# A nanobody against a Penicillium spindle pole body component

Target, a spindle pole body component from Penicillium: MHLLEQFISLRYELIDSLTAWVNNSYFIPPEAMAIVLDKASQDISLYEDLGNGRFYYNCDQIKHILSFASHELRKKQRLTRDILRIMDNLVVRLRQLQIN

Starting nanobody, numbered sequentially rather than by an antibody scheme: EVQLVESGGGLVQPGGSLRLSCAASGFTVRDLTMAWFRQAPGKEREFVAESLLPDLAFYGASVVGRFTMSRDDSKNTVYLQMNSLRAEDTAVYYCAAIRYPRGRKRIAYWGQGTLVTVSS

In silico complex, binder last:
Amino acid sequence: MHLLEQFISLRYELIDSLTAWVNNSYFIPPEAMAIVLDKASQDISLYEDLGNGRFYYNCDQIKHILSFASHELRKKQRLTRDILRIMDNLVVRLRQLQIN
Amino acid sequence: EVQLVESGGGLVQPGGSLRLSCAASGFTVRDLTMAWFRQAPGKEREFVAESLLPDLAFYGASVVGRFTMSRDDSKNTVYLQMNSLRAEDTAVYYCAAIRYPRGRKRIAYWGQGTLVTVSS
Repeated sequence: MHLLEQFISLRYELIDSLTAWVNNSYFIPPEAMAIVLDKASQDISLYEDLGNGRFYYNCDQIKHILSFASHELRKKQRLTRDILRIMDNLVVRLRQLQIN
Repeated sequence: EVQLVESGGGLVQPGGSLRLSCAASGFTVRDLTMAWFRQAPGKEREFVAESLLPDLAFYGASVVGRFTMSRDDSKNTVYLQMNSLRAEDTAVYYCAAIRYPRGRKRIAYWGQGTLVTVSS
């Protein structure tokens, strides 16, 4: 219950941030975006055991993509076309991510 | 006019390998996410693989470790290398091009499919 509510909040907050960045409706420096993505990857690890093996696998894929995006943001120091595509993909995966 | 044309399907024994190709025309494969889906008789279409970037690909749990997706930009073609094939891999395999407008998944184009049969 408490962990599930925390996971739902994490998912919504991350979707909102990614959506705002992709739509250019809220700006923060790429380094700050990378920090948010790194923290999100760490936080997802706290909840990945709430579901079955499929949920764990989906969380693992999302963590991999978050890490890839964070690395690219630090390297490129801007929102490249590739990073924007990655962020759109992350939003889809997070929306589809269900414990049950 | 956009077309996706799959090829390379056929009959193969369990434990065997096949390489599927998907030739694209009317768009550049680098500009979209390319994916493979499959549909076994009597079942819903199932995700197999997607290549988000040339060095970033993801797989369905049932095929991870056995299937590898790749691209050849010079031929505007994507591939699915299928190893250690099993009877449950029997299906029609479809190539797809995907857009993610505003974080929403939209299949922009579908191929017509190529049949893979894994049987003794």

All structures and outcomes here are computed, and none comes from an experiment.

## Design 1: Glu31, Lys52, Leu55 and Trp100

The starting nanobody, the first template, takes glutamate in place of Asp31 (CDR1), lysine and leucine in place of Leu52 and Asp55 (CDR2), and tryptophan in place of Tyr100 (CDR3). On the target, Asp31 pairs with Arg81, Leu52 meets Ile86 and Asn89, Asp55 meets Phe68, and Tyr100 covers Asp88, Asn89 and Val92.

The variant is predicted to bind far less tightly than the template, which stays. It has no reliable placement, and no single swap can be blamed.

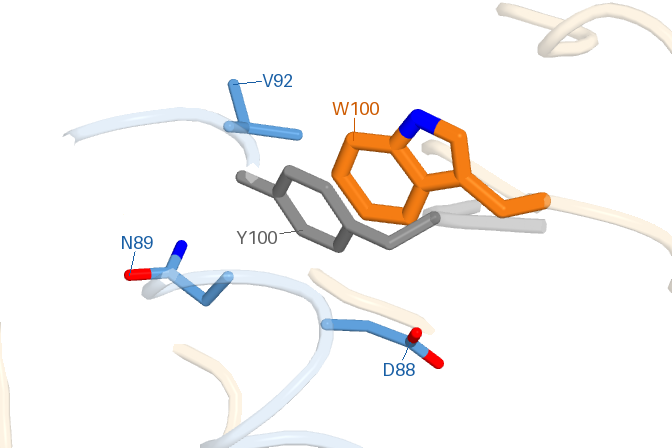
Tryptophan (orange) in place of Tyr100 (gray), overlaid on the template's pose, with target Asp88, Asn89 and Val92 (blue). Dashes in these pictures mark polar contacts in a single prediction; some don't hold up in repeat predictions, and the text doesn't count them.

## Design 2: leucine in place of Arg104

Arg104 in CDR3 sits near another positive charge, target Arg95. The leucine binder is a comparable predicted hit, and the template stays. Leucine only grazes target Val92 and Arg95, so relieving this repulsion appears to be worth little.

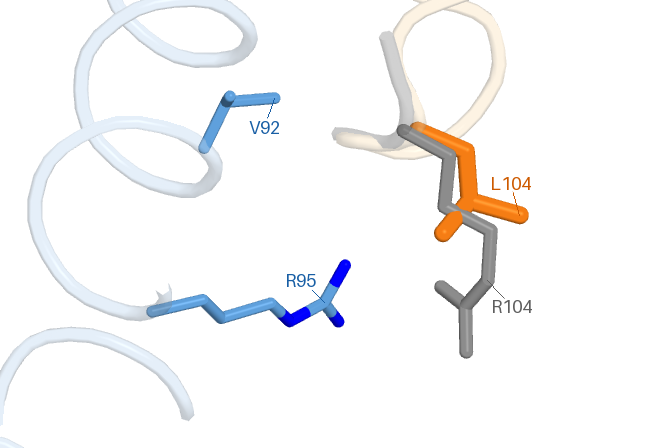
Leucine in place of Arg104, with target Val92 and Arg95.

## Design 3: tryptophan in place of Phe58

Phe58 in CDR2 lies against target Gln61, His64, Ile65 and Arg93. Tryptophan likely makes a poorer binder and is dropped. It trades target His64 for Asn89, which binder Leu52 stops touching, and a backbone hydrogen bond to target Arg85 shifts from Arg30 to Leu32. The larger ring may crowd its neighbours.

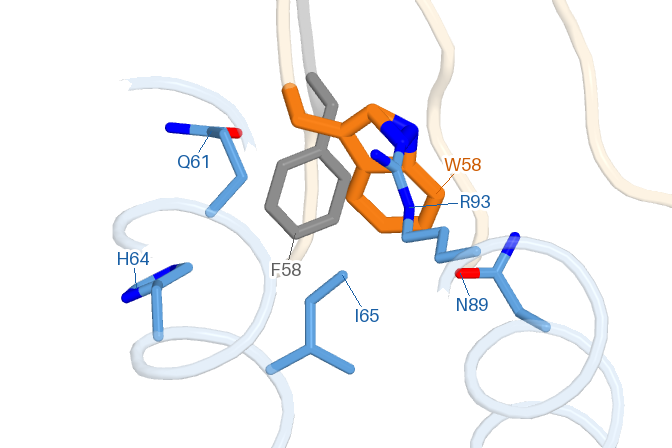
Tryptophan in place of Phe58, with target Gln61, His64, Ile65, Asn89 and Arg93.

## Design 4: glycine in place of Leu52

Leu52 touches target Ile86 and Asn89 and makes a backbone hydrogen bond to Arg85. The modelled complex is far weaker with glycine, so leucine stays. No dependable pose emerges, perhaps because glycine removes hydrophobic contact and loosens CDR2.

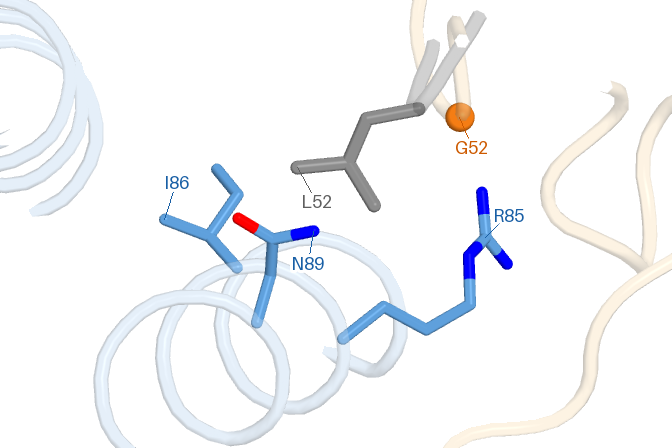
Glycine in place of Leu52, with target Arg85, Ile86 and Asn89.

## Design 5: Leu50, Ala53, Leu100 and Pro104

This design has leucine in place of both Glu50 and Tyr100, alanine in place of Leu53, and proline in place of Arg104. In CDR2, Glu50 bonds to target Asn89 and Arg93, and Leu53 touches target Phe68, Asp82 and Ile86. Tyr100 hydrogen-bonds to target Asn89, and Arg104 lies near target Arg95.

The result is a far weaker predicted hit, and all four swaps are dropped. Its pose is too uncertain to suggest a cause.

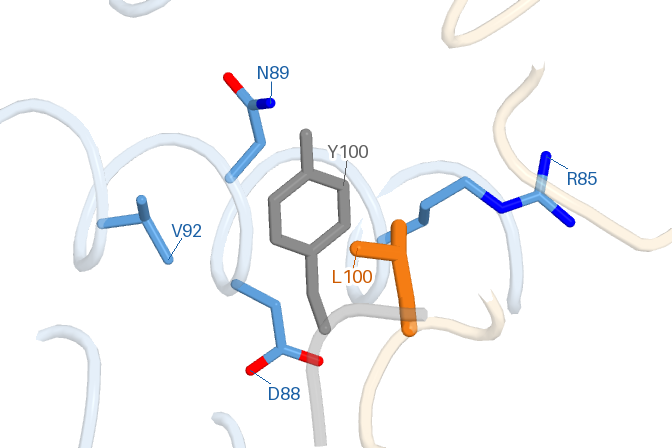
Leucine in place of Tyr100, overlaid on the template's pose, with target Arg85, Asp88, Asn89 and Val92.

## Design 6: glutamine in place of Glu50

Glu50 hydrogen-bonds to target Asn89 and forms a salt bridge with target Arg93. Glutamine likely gives a far poorer binder, so glutamate stays. The variant cannot be placed reliably. Since glutamine is similar in size but neutral, this polar patch probably prefers a carboxylate.

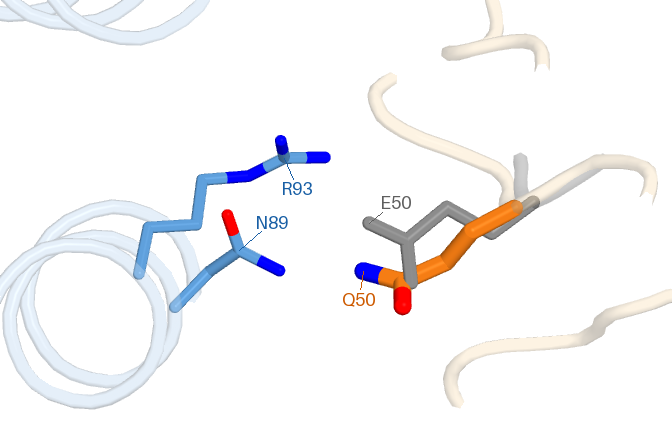
Glutamine in place of Glu50, overlaid on the template's pose, with target Asn89 and Arg93.

## Design 7: phenylalanine in place of Leu52

An aromatic ring replaces the leucine beside target Ile86 and Asn89. The variant is expected to bind less tightly than the template and is set aside. Its contacts are uncertain, but with glycine also losing, the site seems to suit a medium-sized aliphatic side chain.

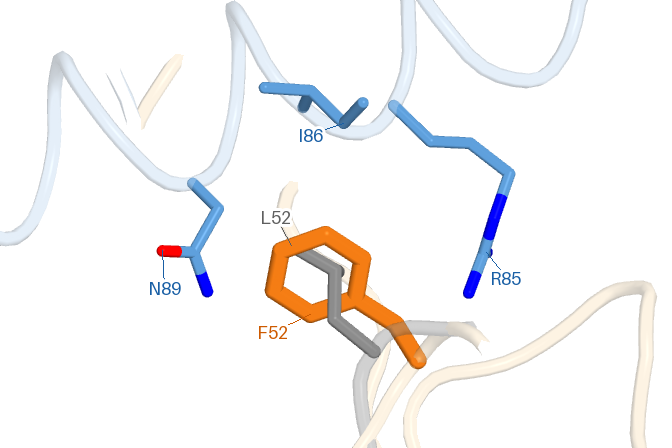
Phenylalanine in place of Leu52, with target Arg85, Ile86 and Asn89.

## Design 8: glycine in place of Arg102

Arg102 in CDR3 only brushes target Asp88 and Arg95. The glycine binder is a comparable computed hit, leaving the template unchanged. Its contact is equally faint, suggesting that the arginine contributes little in this template.

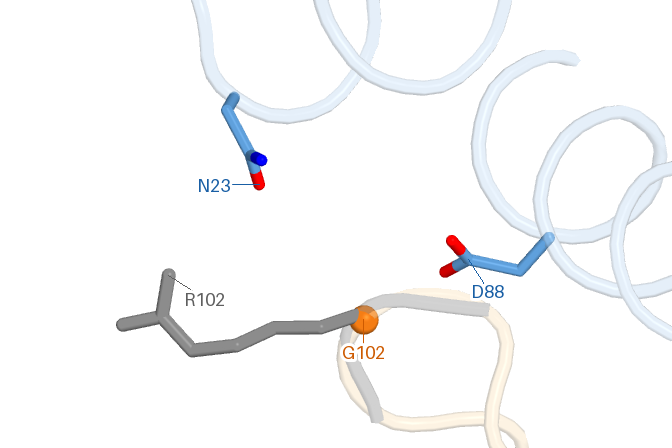
Glycine in place of Arg102, with target Asn23 and Asp88.

## Design 9: alanine in place of Gly103

Gly103 in CDR3 makes a backbone hydrogen bond to target Arg95. Alanine is likely on par with the template and is not adopted. It keeps that bond, adds one to target Asp88, and touches Asp88 and Val91. There seems to be room for a side chain, though a methyl brings no clear benefit.

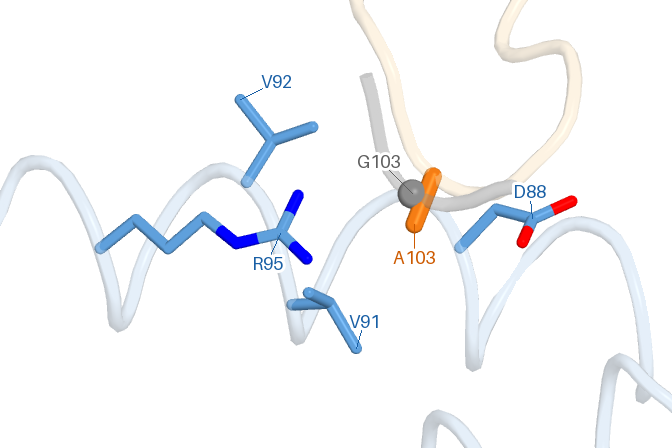
Alanine in place of Gly103, with target Asp88, Val91, Val92 and Arg95.

## Design 10: isoleucine in place of Leu56, asparagine in place of Arg104

Leu56 in CDR2 rests against target Phe68 and Ile86, while Arg104 neighbours target Arg95. The predicted complex is weaker, and neither swap is kept. No trustworthy pose explains the loss. Position 104 tolerates leucine, which casts some suspicion on Ile56, but neither swap is tested alone.

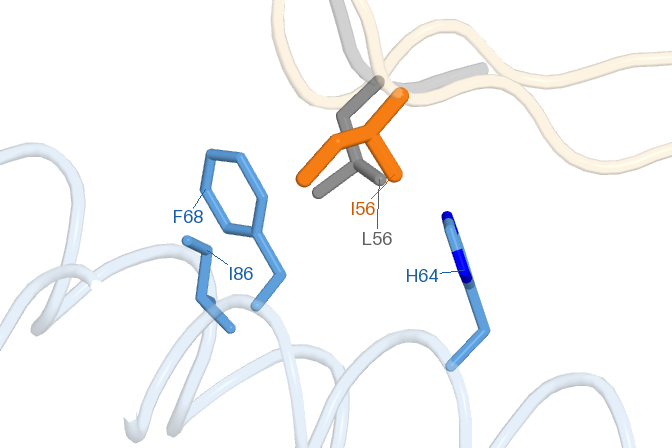
Isoleucine in place of Leu56, with target His64, Phe68 and Ile86.

## Design 11: valine in place of Leu53

Leu53 contacts target Phe68, Asp82 and Ile86. The valine binder is a stronger predicted hit and becomes the template. Val53 keeps those partners and adds target Arg85, so the shorter, branched side chain may seat CDR2 better against the helix. Binder Glu50 loses its salt bridge to target Arg93, suggesting that its value goes beyond that pairing.

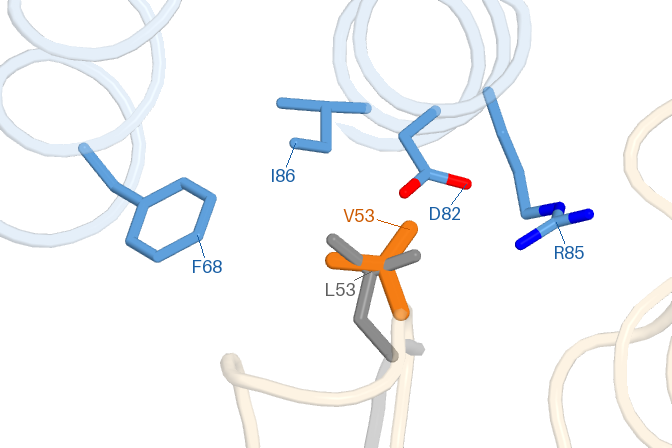
Valine in place of Leu53, with target Phe68, Asp82, Arg85 and Ile86.

## Design 12: isoleucine in place of Leu52, valine in place of Phe58

In this template, Leu52 touches target Arg85, Ile86 and Asn89, and Phe58 touches target Gln61 and Ile65. The pair likely makes a far better binder, and both swaps join the template.

Ile52 gives up target Arg85 and reaches Ile65, which binder Val58 and Leu56 also touch. The Glu50 salt bridge returns. Compact aliphatic groups appear to cluster well around target Ile65, although the credit cannot be divided between the swaps.

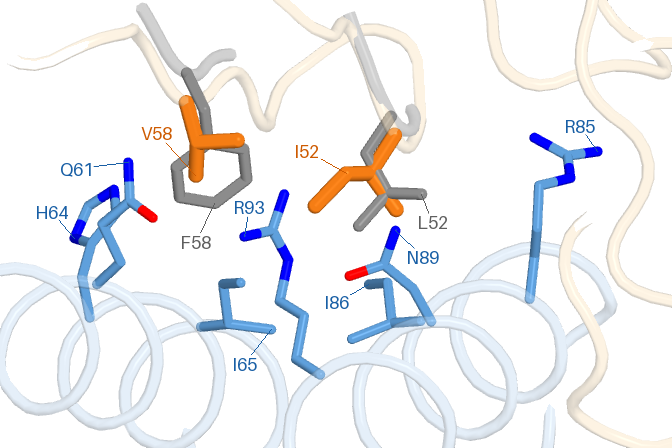
Isoleucine and valine in place of Leu52 and Phe58, with target residues including Gln61, Ile65, Ile86 and Asn89.

## Design 13: phenylalanine in place of Leu56, arginine in place of Gly103

Leu56 now touches target Ile65, Phe68 and Ile86, and Gly103 makes backbone hydrogen bonds to target Asp88 and Arg95. The variant is modelled to bind less tightly, so the template stays.

Arg103 gains a salt bridge to target Asp88 and a hydrogen bond to target Asn23. However, Phe56 trades target Ile86 for His64, and binder Asp55 loses target Phe68. Disturbed CDR2 packing may outweigh the new polar contacts, though either swap could be responsible.

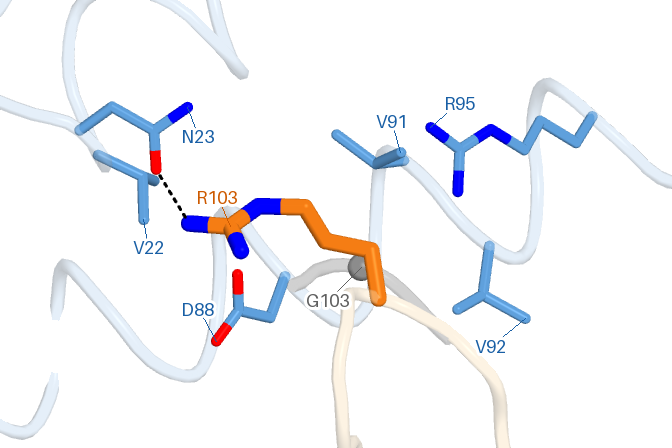
Arginine in place of Gly103, with target residues including Asn23, Asp88, Val91 and Arg95.

## Design 14: leucine in place of Ile52, asparagine in place of Tyr59

Ile52 meets target Ile65, Ile86 and Asn89, and Tyr59 in CDR2 makes backbone hydrogen bonds to target Tyr57 and Gln61. This binder is a far weaker predicted hit and is discarded.

Asn59 keeps the backbone bonds. Leu52 gains one to target Arg85 but loses Ile86, and binder Val53 loses target Arg85. Isoleucine's shape may therefore matter, though a cost from Asn59 cannot be excluded.

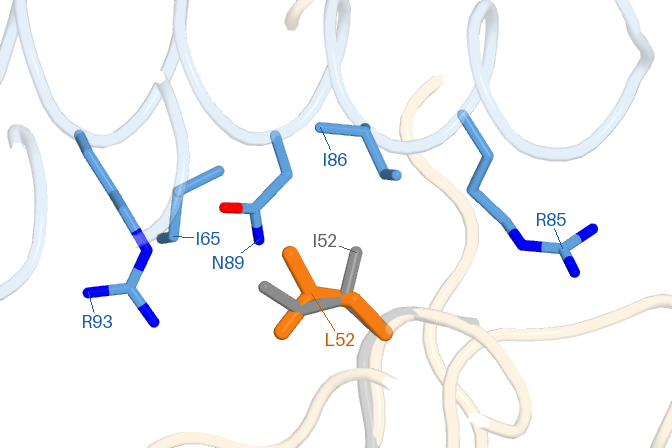
Leucine in place of Ile52, with target Ile65, Arg85, Ile86, Asn89 and Arg93.

## Design 15: glycine in place of Arg30

Arg30 in CDR1 forms a salt bridge with target Asp82, close to the target's positive Arg81 and Arg85. Glycine likely makes a poorer binder, so arginine stays. Only a backbone hydrogen bond to target Arg85 survives, suggesting that the salt bridge is worth more than the nearby repulsion costs.

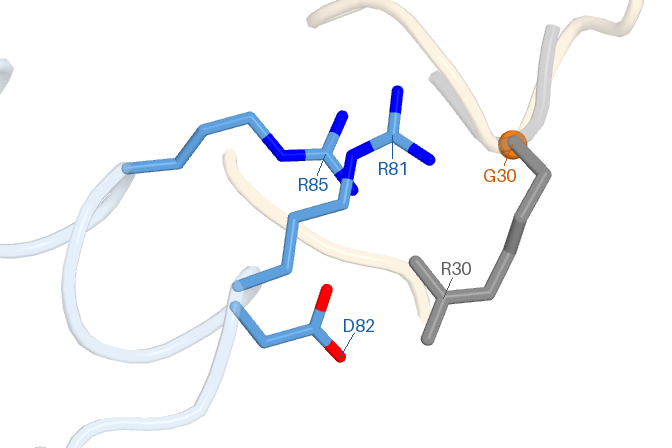
Glycine in place of Arg30, with target Arg81, Asp82 and Arg85.

## Design 16: Ile57, Leu101, Met103 and Ser105

CDR2 takes isoleucine in place of Ala57, which grazes target His64. CDR3 takes leucine, methionine and serine in place of Pro101, Gly103 and Lys105. Pro101 has no stable target contact, Gly103 bonds to target Asp88 and Arg95, and Lys105 touches target Val92.

The complex is predicted to be tighter, and all four swaps enter the template. Met103 reaches target Leu18, Thr19, Val22, Leu84, Met87 and Asp88, while the other new residues make no lasting contact. Binder Arg102 now hydrogen-bonds to the backbone of target Val22, and binder Arg106 takes over contact with Val92. Flexible, nonpolar methionine filling a largely hydrophobic patch is a plausible cause, but no design isolates it.

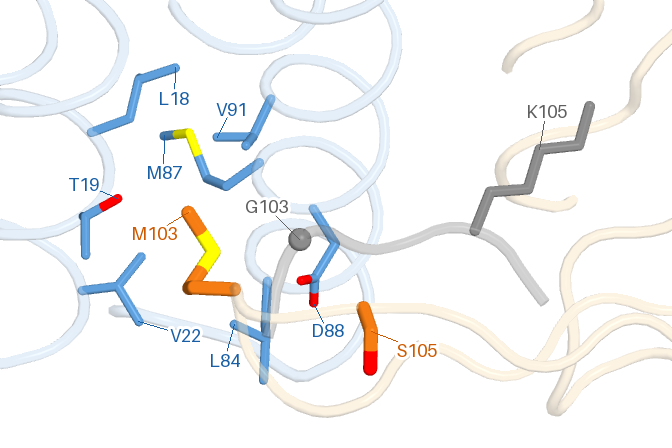
Methionine and serine in place of Gly103 and Lys105, with target residues including Leu18, Val22, Leu84 and Met87.

## Design 17: histidine in place of Tyr59

Tyr59 makes backbone hydrogen bonds to target Tyr57 and Gln61. The histidine binder is a comparable predicted hit, and tyrosine stays. The bonds persist, as expected if they do not depend on the tyrosine ring.

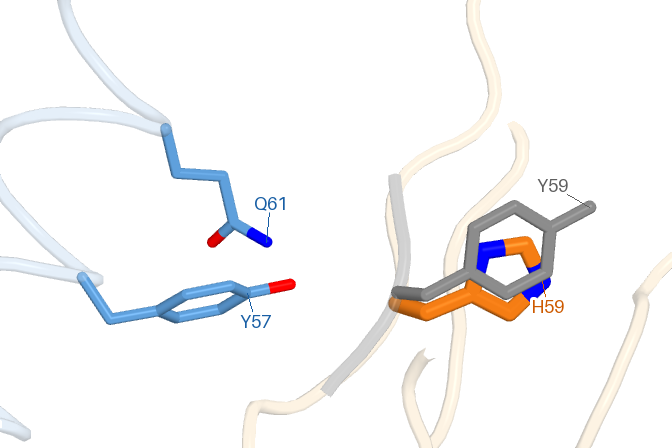
Histidine in place of Tyr59, with target Tyr57 and Gln61.

## Design 18: Glu54, Tyr55, Leu100 and Tyr102

This design has glutamate in place of Pro54, tyrosine in place of both Asp55 and Arg102, and leucine in place of Tyr100. On the target, Pro54 skims Arg85, Asp55 touches Phe68, and Tyr100 and Arg102 hydrogen-bond to Asn89 and Val22 respectively.

It is likely a far poorer binder, and the template stays. Leu100 and Tyr102 touch target Leu84 but lack those hydrogen bonds, and Tyr55 hardly reaches target Phe68. Binder Arg30 and Asp31 also lose their backbone bonds to target Arg85. The damage may be shared among the swaps.

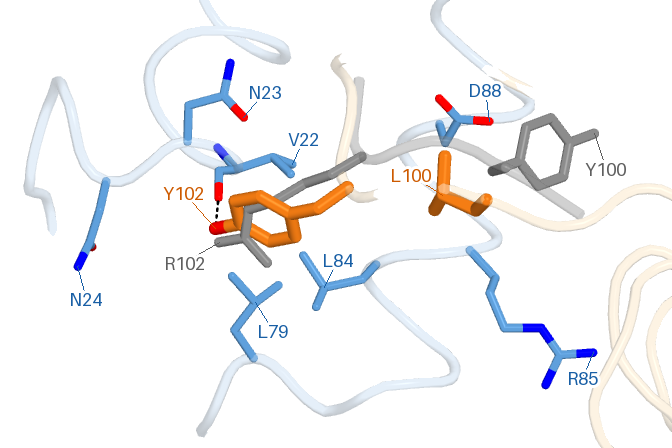
Leucine and tyrosine in place of Tyr100 and Arg102, with target residues including Val22, Leu84, Arg85 and Asp88.

## The final design

Design 16 is the best overall and is predicted to bind far better than the start. It carries Ile52, Val53, Ile57, Val58, Leu101, Met103 and Ser105.

Final sequence: EVQLVESGGGLVQPGGSLRLSCAASGFTVRDLTMAWFRQAPGKEREFVAESIVPDLIVYGASVVGRFTMSRDDSKNTVYLQMNSLRAEDTAVYYCAAIRYLRMRSRIAYWGQGTLVTVSS

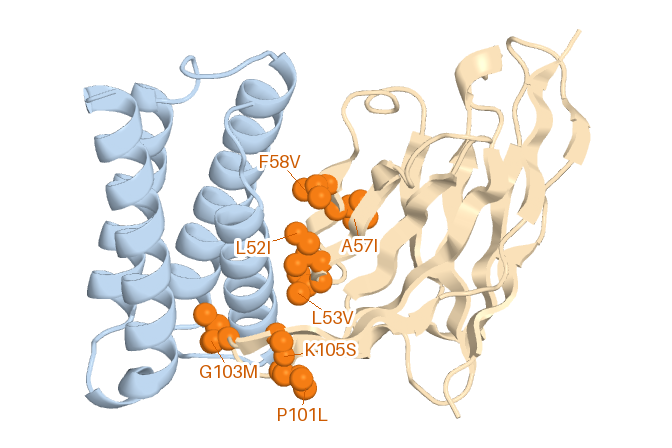
The final complex, with the target pale blue, the binder pale orange and side chains that differ from the start as orange spheres.

## What this target wants

The predictions favor compact aliphatic side chains in CDR2, where Ile52, Val53, Leu56 and Val58 cover the target's hydrophobic Ile65, Phe68 and Ile86. They also favor a CDR3 with methionine at 103 reaching target Leu18, Val22, Leu84 and Met87, though that evidence comes from a combined change.

Around these patches, the models support keeping Glu50 against target Asn89 and Arg93, and Arg30 near target Asp82, although the Arg30 salt bridge is absent from the final model. Tyr100 hydrogen-bonds to target Asn89 and seems worth preserving, but is never swapped alone. Backbone hydrogen bonds tie binder positions 30, 31 and 52 to target Arg85, and position 59, where histidine also serves, to target Tyr57 and Gln61.

The predictions disfavor glutamine at binder position 50, glycine at 30 or 52, phenylalanine at 52 and tryptophan at 58, and less certainly any departure from leucine at 56.